# Shaping a minibinder against a cupin domain

The starting design is a 75-residue minibinder that finds no well-defined position on its target, a cupin type-2 domain-containing protein from Pseudomonadota. All structures and outcomes here are computed predictions, untested by experiment.

Target sequence: MALKVHNLLDSINVTPGSVPKINLLMTDDLASDVYYFEANSVLDWHRHPNGDQVFYFMQGEGTFYLQEEGGAEESVAVKAGSVVLAPKGTWHKVVAGNATMVAAQATKAGAGMEQRG

Starting binder: QLRIYVEAIIKLQSEKTKEYYYFGIDYFPEDNEAIIYPYDSDGKLLKRLDVELEDKENSFEEVKRIVREEFEKLQ

Predicted starting complex, target first:
Amino acid sequence: MALKVHNLLDSINVTPGSVPKINLLMTDDLASDVYYFEANSVLDWHRHPNGDQVFYFMQGEGTFYLQEEGGAEESVAVKAGSVVLAPKGTWHKVVAGNATMVAAQATKAGAGMEQRG
Amino acid sequence: QLRIYVEAIIKLQSEKTKEYYYFGIDYFPEDNEAIIYPYDSDGKLLKRLDVELEDKENSFEEVKRIVREEFEKLQ
């Protein structure tokens, strides 16, 4: 089994008009992924029904939104160094500020995804 | 070795018990692969299915068919 490393900041790859989820590592237990946001882009409301997800913001700034089913919407400003939990089953949305934003994440493998709407 | 993938979930209800099964899906369109994670109604993972998809033009439809087949085995 070879030791693997990825540097997610060496080749930032923004896709105009979308924020595709890019897998870096996958095991039986965890998926580790990155999002490269162009300025003002949005990863719209969604949730992971079967697992928690943590975001590590690596570059840029933006706003992280969270909402429990039936609850009030909450939000926080995020920047390089911010760490935010999206608990299992909670809705979240991520909005990039006026520059490229890089958000890494780790999620329970097989957590699934459901878009709101 | 960056791989774009699509996460999804499919919820199916047993006609016999009326309980739900949940199928987590990690779908890799560029690689024509998927990983399927059947869960029971209590959130217990039942198995993991690693699948190489044969139908490149309709590969997510193939994922749905495989999910349906696994569901029939489980109920």
């Amino acid at each position: 089994m070879a030791l693997k490393v990825h540097n997610l900041l060496d080749s930032i790859n923004v896709t105009p008009g979308s924020v595709p989820k890019i897998n870096l590592l996958m095991t039986d237990d965890l998926a580790s992924d990155v999002y490269y946001f162009e300025a003002n882009s949005v990863l719209d409301w969604h949730r992971h029904p079967n697992g928690d997800q943590v975001f590590y913001f690596m570059q840029g700034e933006g706003t992280f939104y969270l909402q429990e089913e039936g609850g009030a919407e909450e939000s926080v400003a995020v920047k390089a160094g911010s760490v935010v939990l999206a608990p299992k089953g909670t809705w979240h949305k991520v909005v990039a500020g006026n520059a490229t934003m890089v958000a890494a994440q780790a999620t329970k493998a097989g957590a699934g995804m459901e878009q709101r709407g | 070795q960056l791989r774009i993938y699509v996460e999804a979930i499919i919820k199916l209800q047993s006609e016999k018990t009326k309980e739900y099964y949940y199928f987590g899906i990690d779908y890799f369109p560029e690689d024509n692969e998927a990983i399927i994670y059947p869960y029971d109604s209590d959130g217990k993972l039942l198995k993991r299915l690693d699948v190489e998809l044969e139908d490149k033009e309709n590969s997510f439809e193939e994922v749905k068919r495989i999910v349906r087949e696994e569901f029939e085995k489980l109920q």

Each variant is built on the best design so far, called the template, and compared with it. Mutations always refer to the binder.

## 1. E7Q

Expected effect of E7Q on affinity: none. Gln7, in the binder's first strand, hydrogen-bonds to and packs against target Lys21. That contact brings no evident advantage, so Glu7 stays.

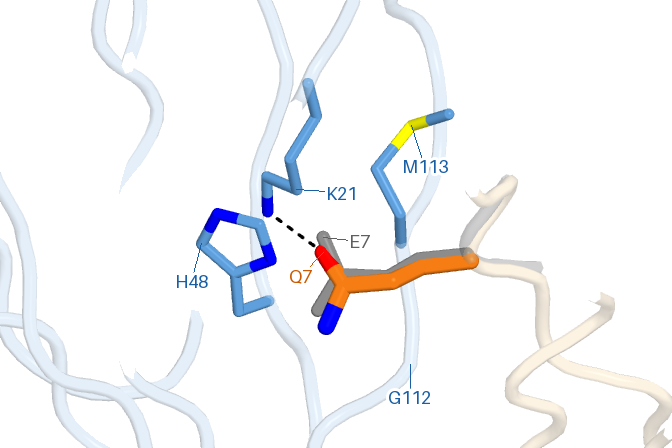
E7Q near target Lys21 and His48, with the old side chain gray, the new one orange and target residues blue. Each close-up shows one of several predicted models, with close polar atoms joined by dashes; the text follows the consensus of the predictions, so the two can differ.

## 2. I9L

The I9L variant's predicted affinity seems to match the template's. Rearranging this hydrophobic side chain in the first strand leaves the binder without a reliable placement, and Ile9 stays.

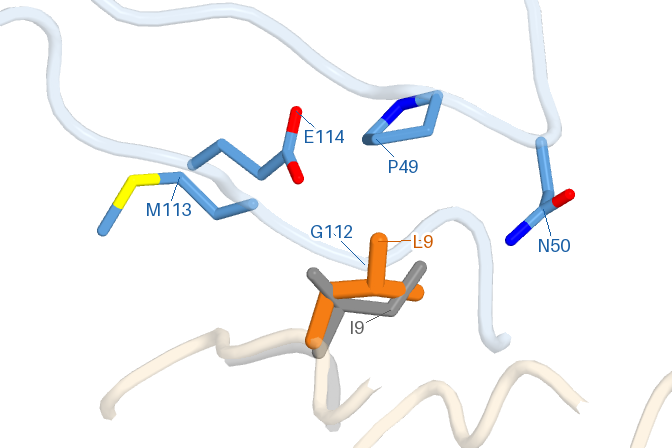
I9L with target Pro49, Gly112 and Glu114.

## 3. R3K

R3K is probably indistinguishable from the template in modelled binding. Lys3, in the N-terminal loop, forms a backbone-to-backbone hydrogen bond with target Asn23, which requires no particular side chain. The template keeps Arg3.

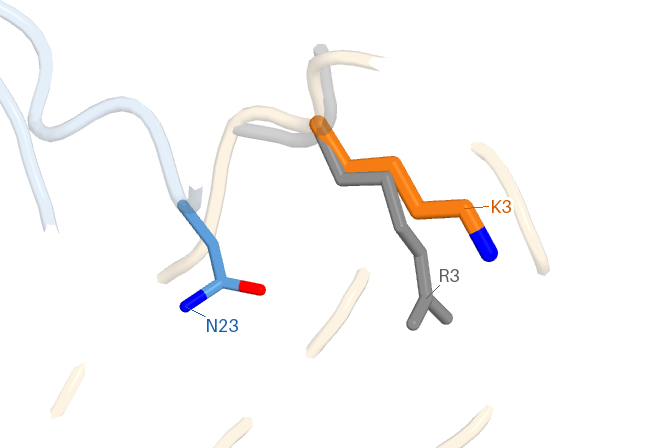
R3K beside target Asn23.

## 4. R48K

R48K makes no difference to predicted binding. From a binder loop, Lys48 forms a salt bridge with target Asp28. Arginine offers the same positive charge, and it stays.

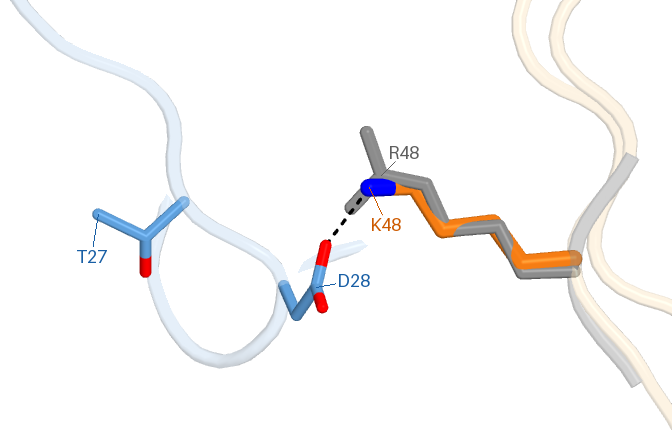
R48K with target Thr27 and Asp28.

## 5. Y5Q

Predicted effect of Y5Q on affinity: beneficial. The binder now has a defined pose. Gln5, in the N-terminal loop, pairs its backbone with that of target Lys21, packs against Lys21 and Asn23, and hydrogen-bonds to Asn23. A flexible amide may suit this polar patch better than a bulky ring. This variant becomes the template.

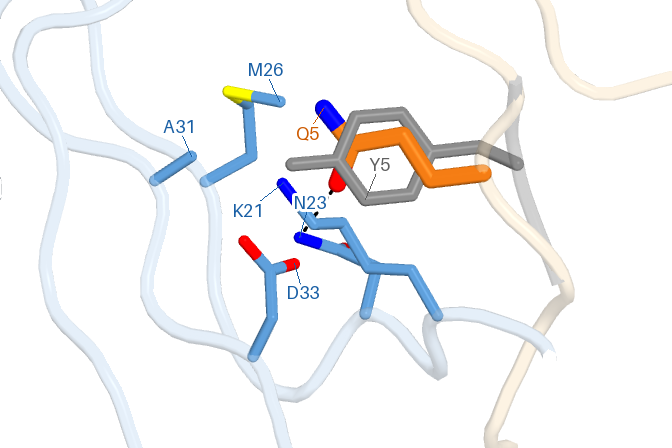
Y5Q among target Lys21, Asn23 and Asp33.

## 6. L2F/A8R

The L2F/A8R variant appears to have higher predicted affinity than the template. Phe2, in the N-terminal loop, lies against target His6, Ile22 and Leu24, as leucine did, and may cover this largely hydrophobic patch more fully. Arg8, in the first strand, only grazes target Gly112 and Met113, like the alanine before it. Their contributions cannot be separated, and both are carried forward.

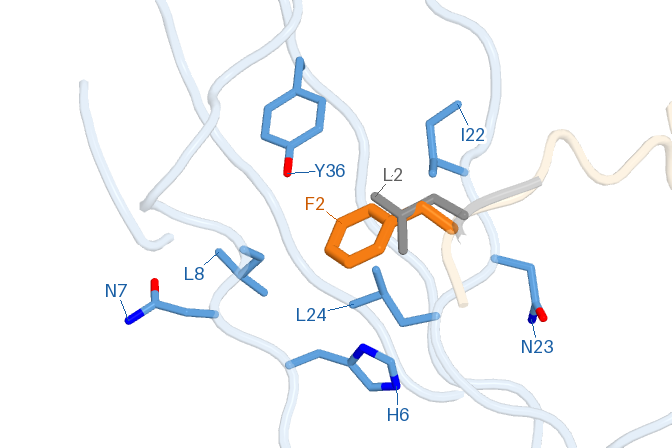
L2F with target His6, Leu8, Ile22 and Leu24.

## 7. Y39F

Y39F is probably far looser than the template, going by the prediction. Tyr39, in the third strand, rests against target Asn50 and hydrogen-bonds to the backbone of Gly110. Phenylalanine lacks the hydroxyl, and the variant has no dependable pose, suggesting that this bond helps seat the binder. Tyr39 stays.

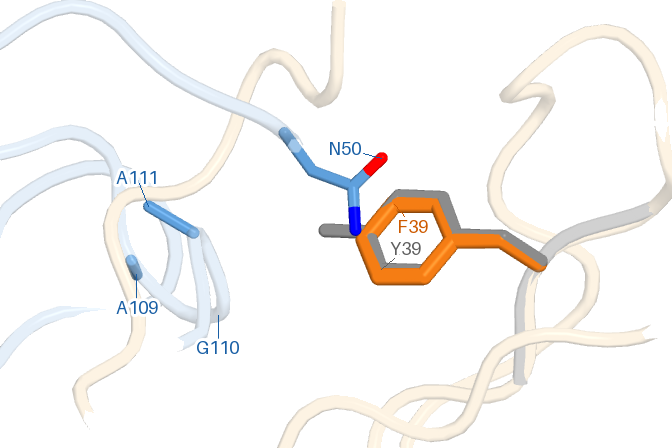
Y39F, laid onto the earlier design's pose, near target Asn50 and Gly110.

## 8. R3F

R3F makes predicted binding much weaker. Arg3 bonds to target Asn23 backbone to backbone, whereas with Phe3 the binder no longer settles anywhere convincingly. A backbone bond does not explain why the side chain matters so much. Arg3 stays.

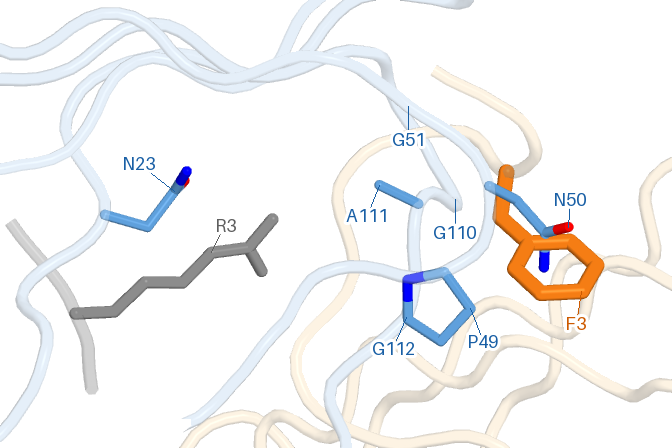
R3F, laid onto the earlier design's pose, with target Asn23, Pro49 and Gly110.

## 9. Y37T

Computed effect of Y37T on affinity: favorable. In the third strand, Tyr37 lies against target Ala109 and Gly110, while the smaller threonine keeps only Gly110. Elsewhere, binder Phe2 reaches target Leu8, binder Ile35 meets target Met26, and binder Arg8 gains a backbone-to-backbone hydrogen bond with target Met113. The benefit may come from this wider resettling. Thr37 joins the template.

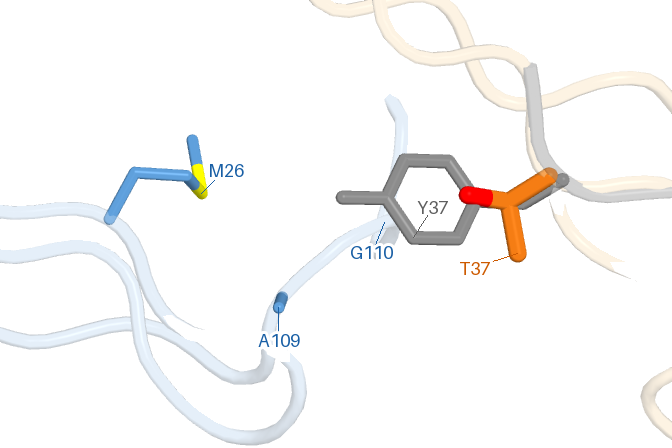
Y37T with target Met26, Ala109 and Gly110.

## 10. D26N

Predicted affinity seems higher for the D26N variant than for the template. In the second strand, Asp26 packs against target Met26, while Asn26 only brushes it and Gly110. Removing a charge beside a hydrophobic side chain may help.

Other contacts shift too. Binder Ile4 meets target Pro20, and binder Gln5 moves its hydrogen bond from target Asn23 to Asp33. Less promisingly, binder Glu7 approaches the like-charged Asp33, and binder Arg8 and Ile9 lose their backbone bonds to target Met113. Asn26 is carried forward.

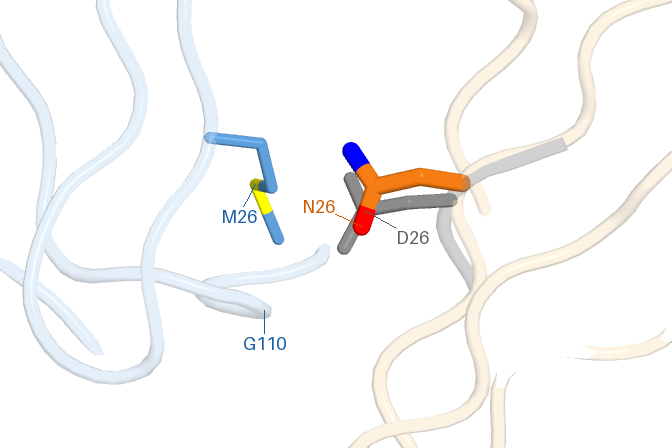
D26N beside target Met26 and Gly110.

## 11. Q1S

Q1S is probably on a par with the template in modelled binding. Gln1, at the N-terminus, uses its backbone to hydrogen-bond with target His6 and Leu24, while Ser1 makes only glancing contact there. Those bonds appear dispensable, but nothing is gained, so Gln1 stays.

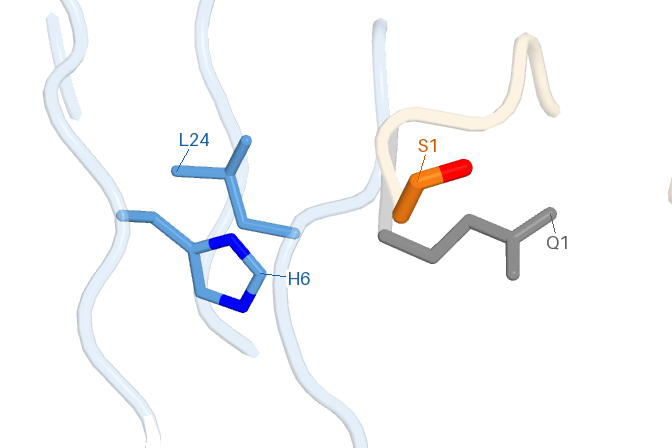
Q1S with target His6 and Leu24.

## 12. R3M

R3M weakens predicted binding sharply. Met3 keeps the backbone bond to target Asn23. Nearby, binder Gln1 loses its bond to target His6, binder Gln5 stops packing against Asn23, and binder Glu7 moves away from target Asp33.

With phenylalanine also costly and lysine neutral, position 3 may need a charged or polar side chain, though lysine was tried only before the binder had a settled pose. Arg3 stays.

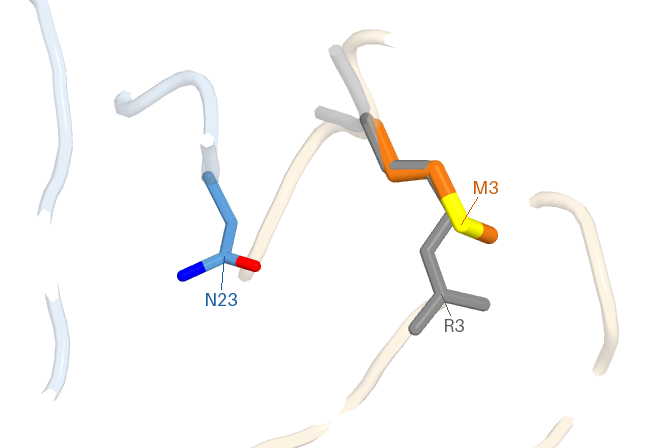
R3M beside target Asn23.

## 13. Q5Y

Expected effect of Q5Y on affinity: strongly detrimental. The restored tyrosine keeps glutamine's hydrogen bonds to target Lys21 and Asp33, and extends its packing to Met26 and Asp33. Binder Tyr39 and Arg48 also gain packing, although binder Gln1 loses its bond to target His6.

The contacts do not explain so large a drop, but it agrees with the earlier preference for glutamine here. Touching more of the target need not make a better design, and Gln5 stays.

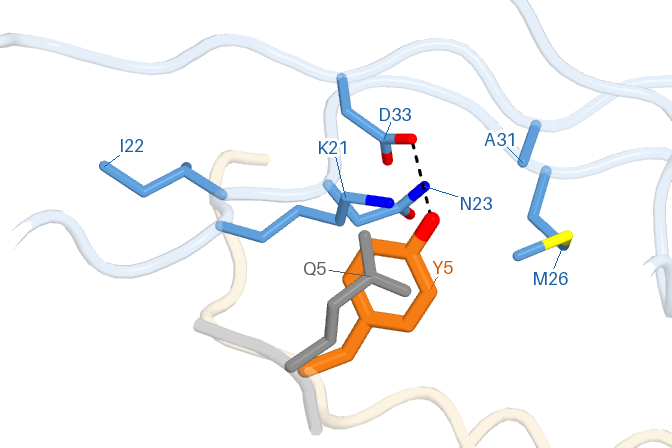
Q5Y among target Lys21, Asn23, Met26 and Asp33.

## 14. I4E

The I4E variant seemingly exceeds the template in predicted affinity. Ile4, in the N-terminal loop, touches target Pro20, and Glu4 reaches Ile22 as well. Its methylene groups may supply the packing while its charged tip stays in water. No new salt bridge appears. Glu4 enters the template.

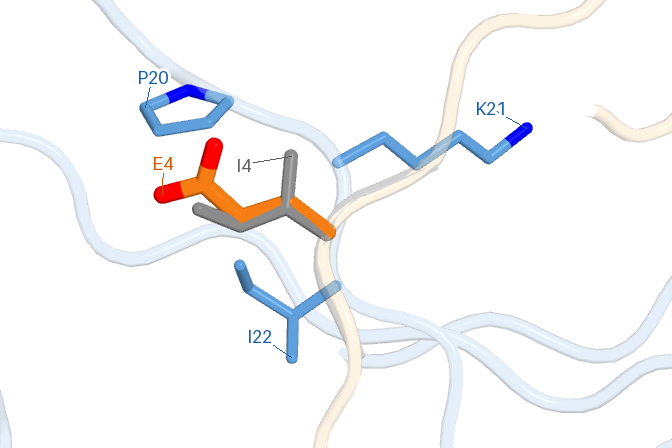
I4E with target Pro20, Lys21 and Ile22.

## 15. Y39F

Y39F is probably looser than the current template, according to the prediction. Tyr39 now packs against target Lys108 and hydrogen-bonds to the backbone of Ala109. Phe39 touches Lys108 and Gly110 but cannot make that bond. Binder Tyr22 gains contact with target Asn50, while binder Gln5 loses its packing on target Asn23.

The pose survives this time, yet both templates suffer without the hydroxyl, which suggests it is a real anchor in these models. Tyr39 stays.

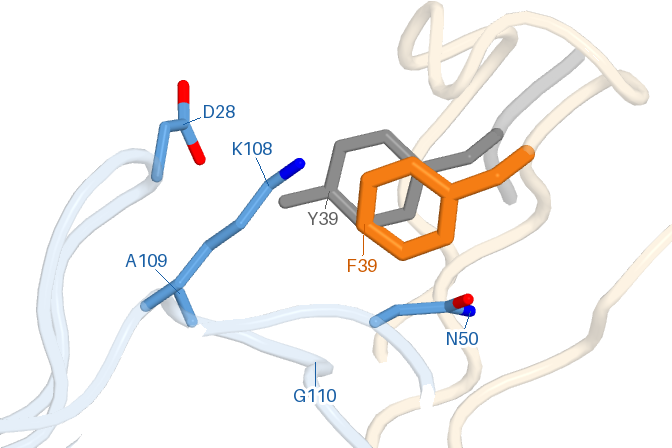
Y39F with target Lys108, Ala109 and Gly110.

## 16. T37F

T37F makes predicted binding stronger. Where threonine touches only target Gly110, Phe37 spans Met26, Ala109 and Gly110. This apparently outweighs losing binder Ile35's contact with Met26 and binder Arg48's hydrogen bond to the backbone of target Thr27.

A nonpolar ring plausibly suits the methionine and the small loop residues beside it. Tyrosine's poorer showing here could reflect its hydroxyl or the earlier template, since the two rings are never compared directly. Phe37 is kept.

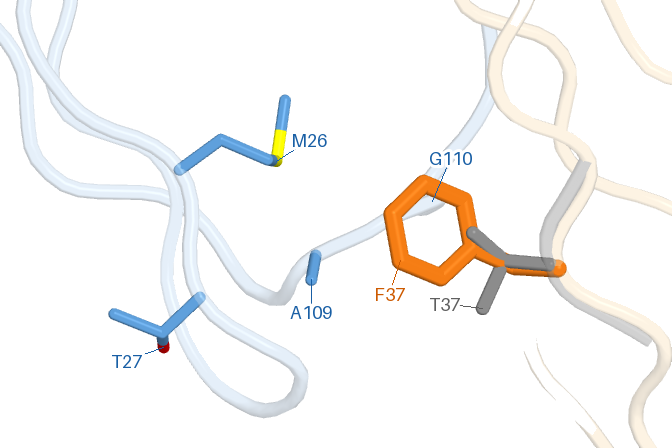
T37F with target Met26, Ala109 and Gly110.

## What this target wants

The T37F variant is the best design overall, with a confidently modelled interface and far better predicted binding than the start. It carries L2F/I4E/Y5Q/A8R/D26N/Y37F.

Final binder: QFREQVERIIKLQSEKTKEYYYFGINYFPEDNEAIIFPYDSDGKLLKRLDVELEDKENSFEEVKRIVREEFEKLQ

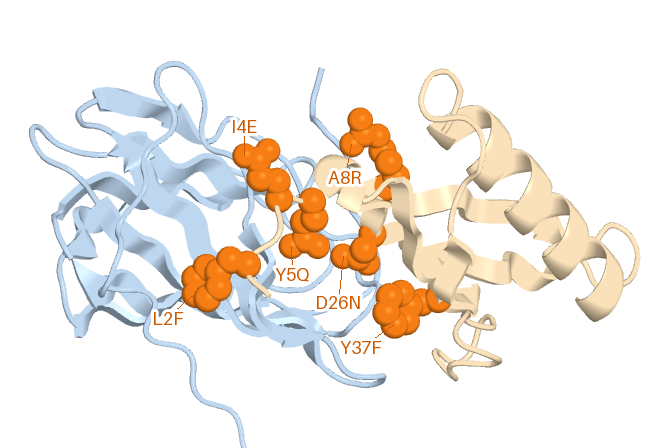
The final complex, with the target pale blue, the binder pale orange and side chains that differ from the start as orange spheres.

The predictions favor an N-terminal stretch that follows the target from Pro20 to Leu24, with binder positions 3 and 5 making backbone bonds to Asn23 and Lys21. They favor arginine at 3, glutamate at 4, and glutamine at 5, which bonds to target Asp33. Binder Phe2 covers target His6, Leu8, Ile22 and Leu24, though its benefit is seen only together with Arg8.

On the binder's strands, they favor neutral asparagine at 26 and phenylalanine at 37, both against target Met26, and tyrosine at 39 to bond with the backbone of the target loop around Ala109. Salt bridges from binder Glu7 to target Lys21 and from binder Arg48 to target Asp28 complete the picture, although neither is shown to be essential.

The choices to avoid, in these predictions, are a hydrophobic side chain at 3, tyrosine at 5, and losing the hydroxyl at 39.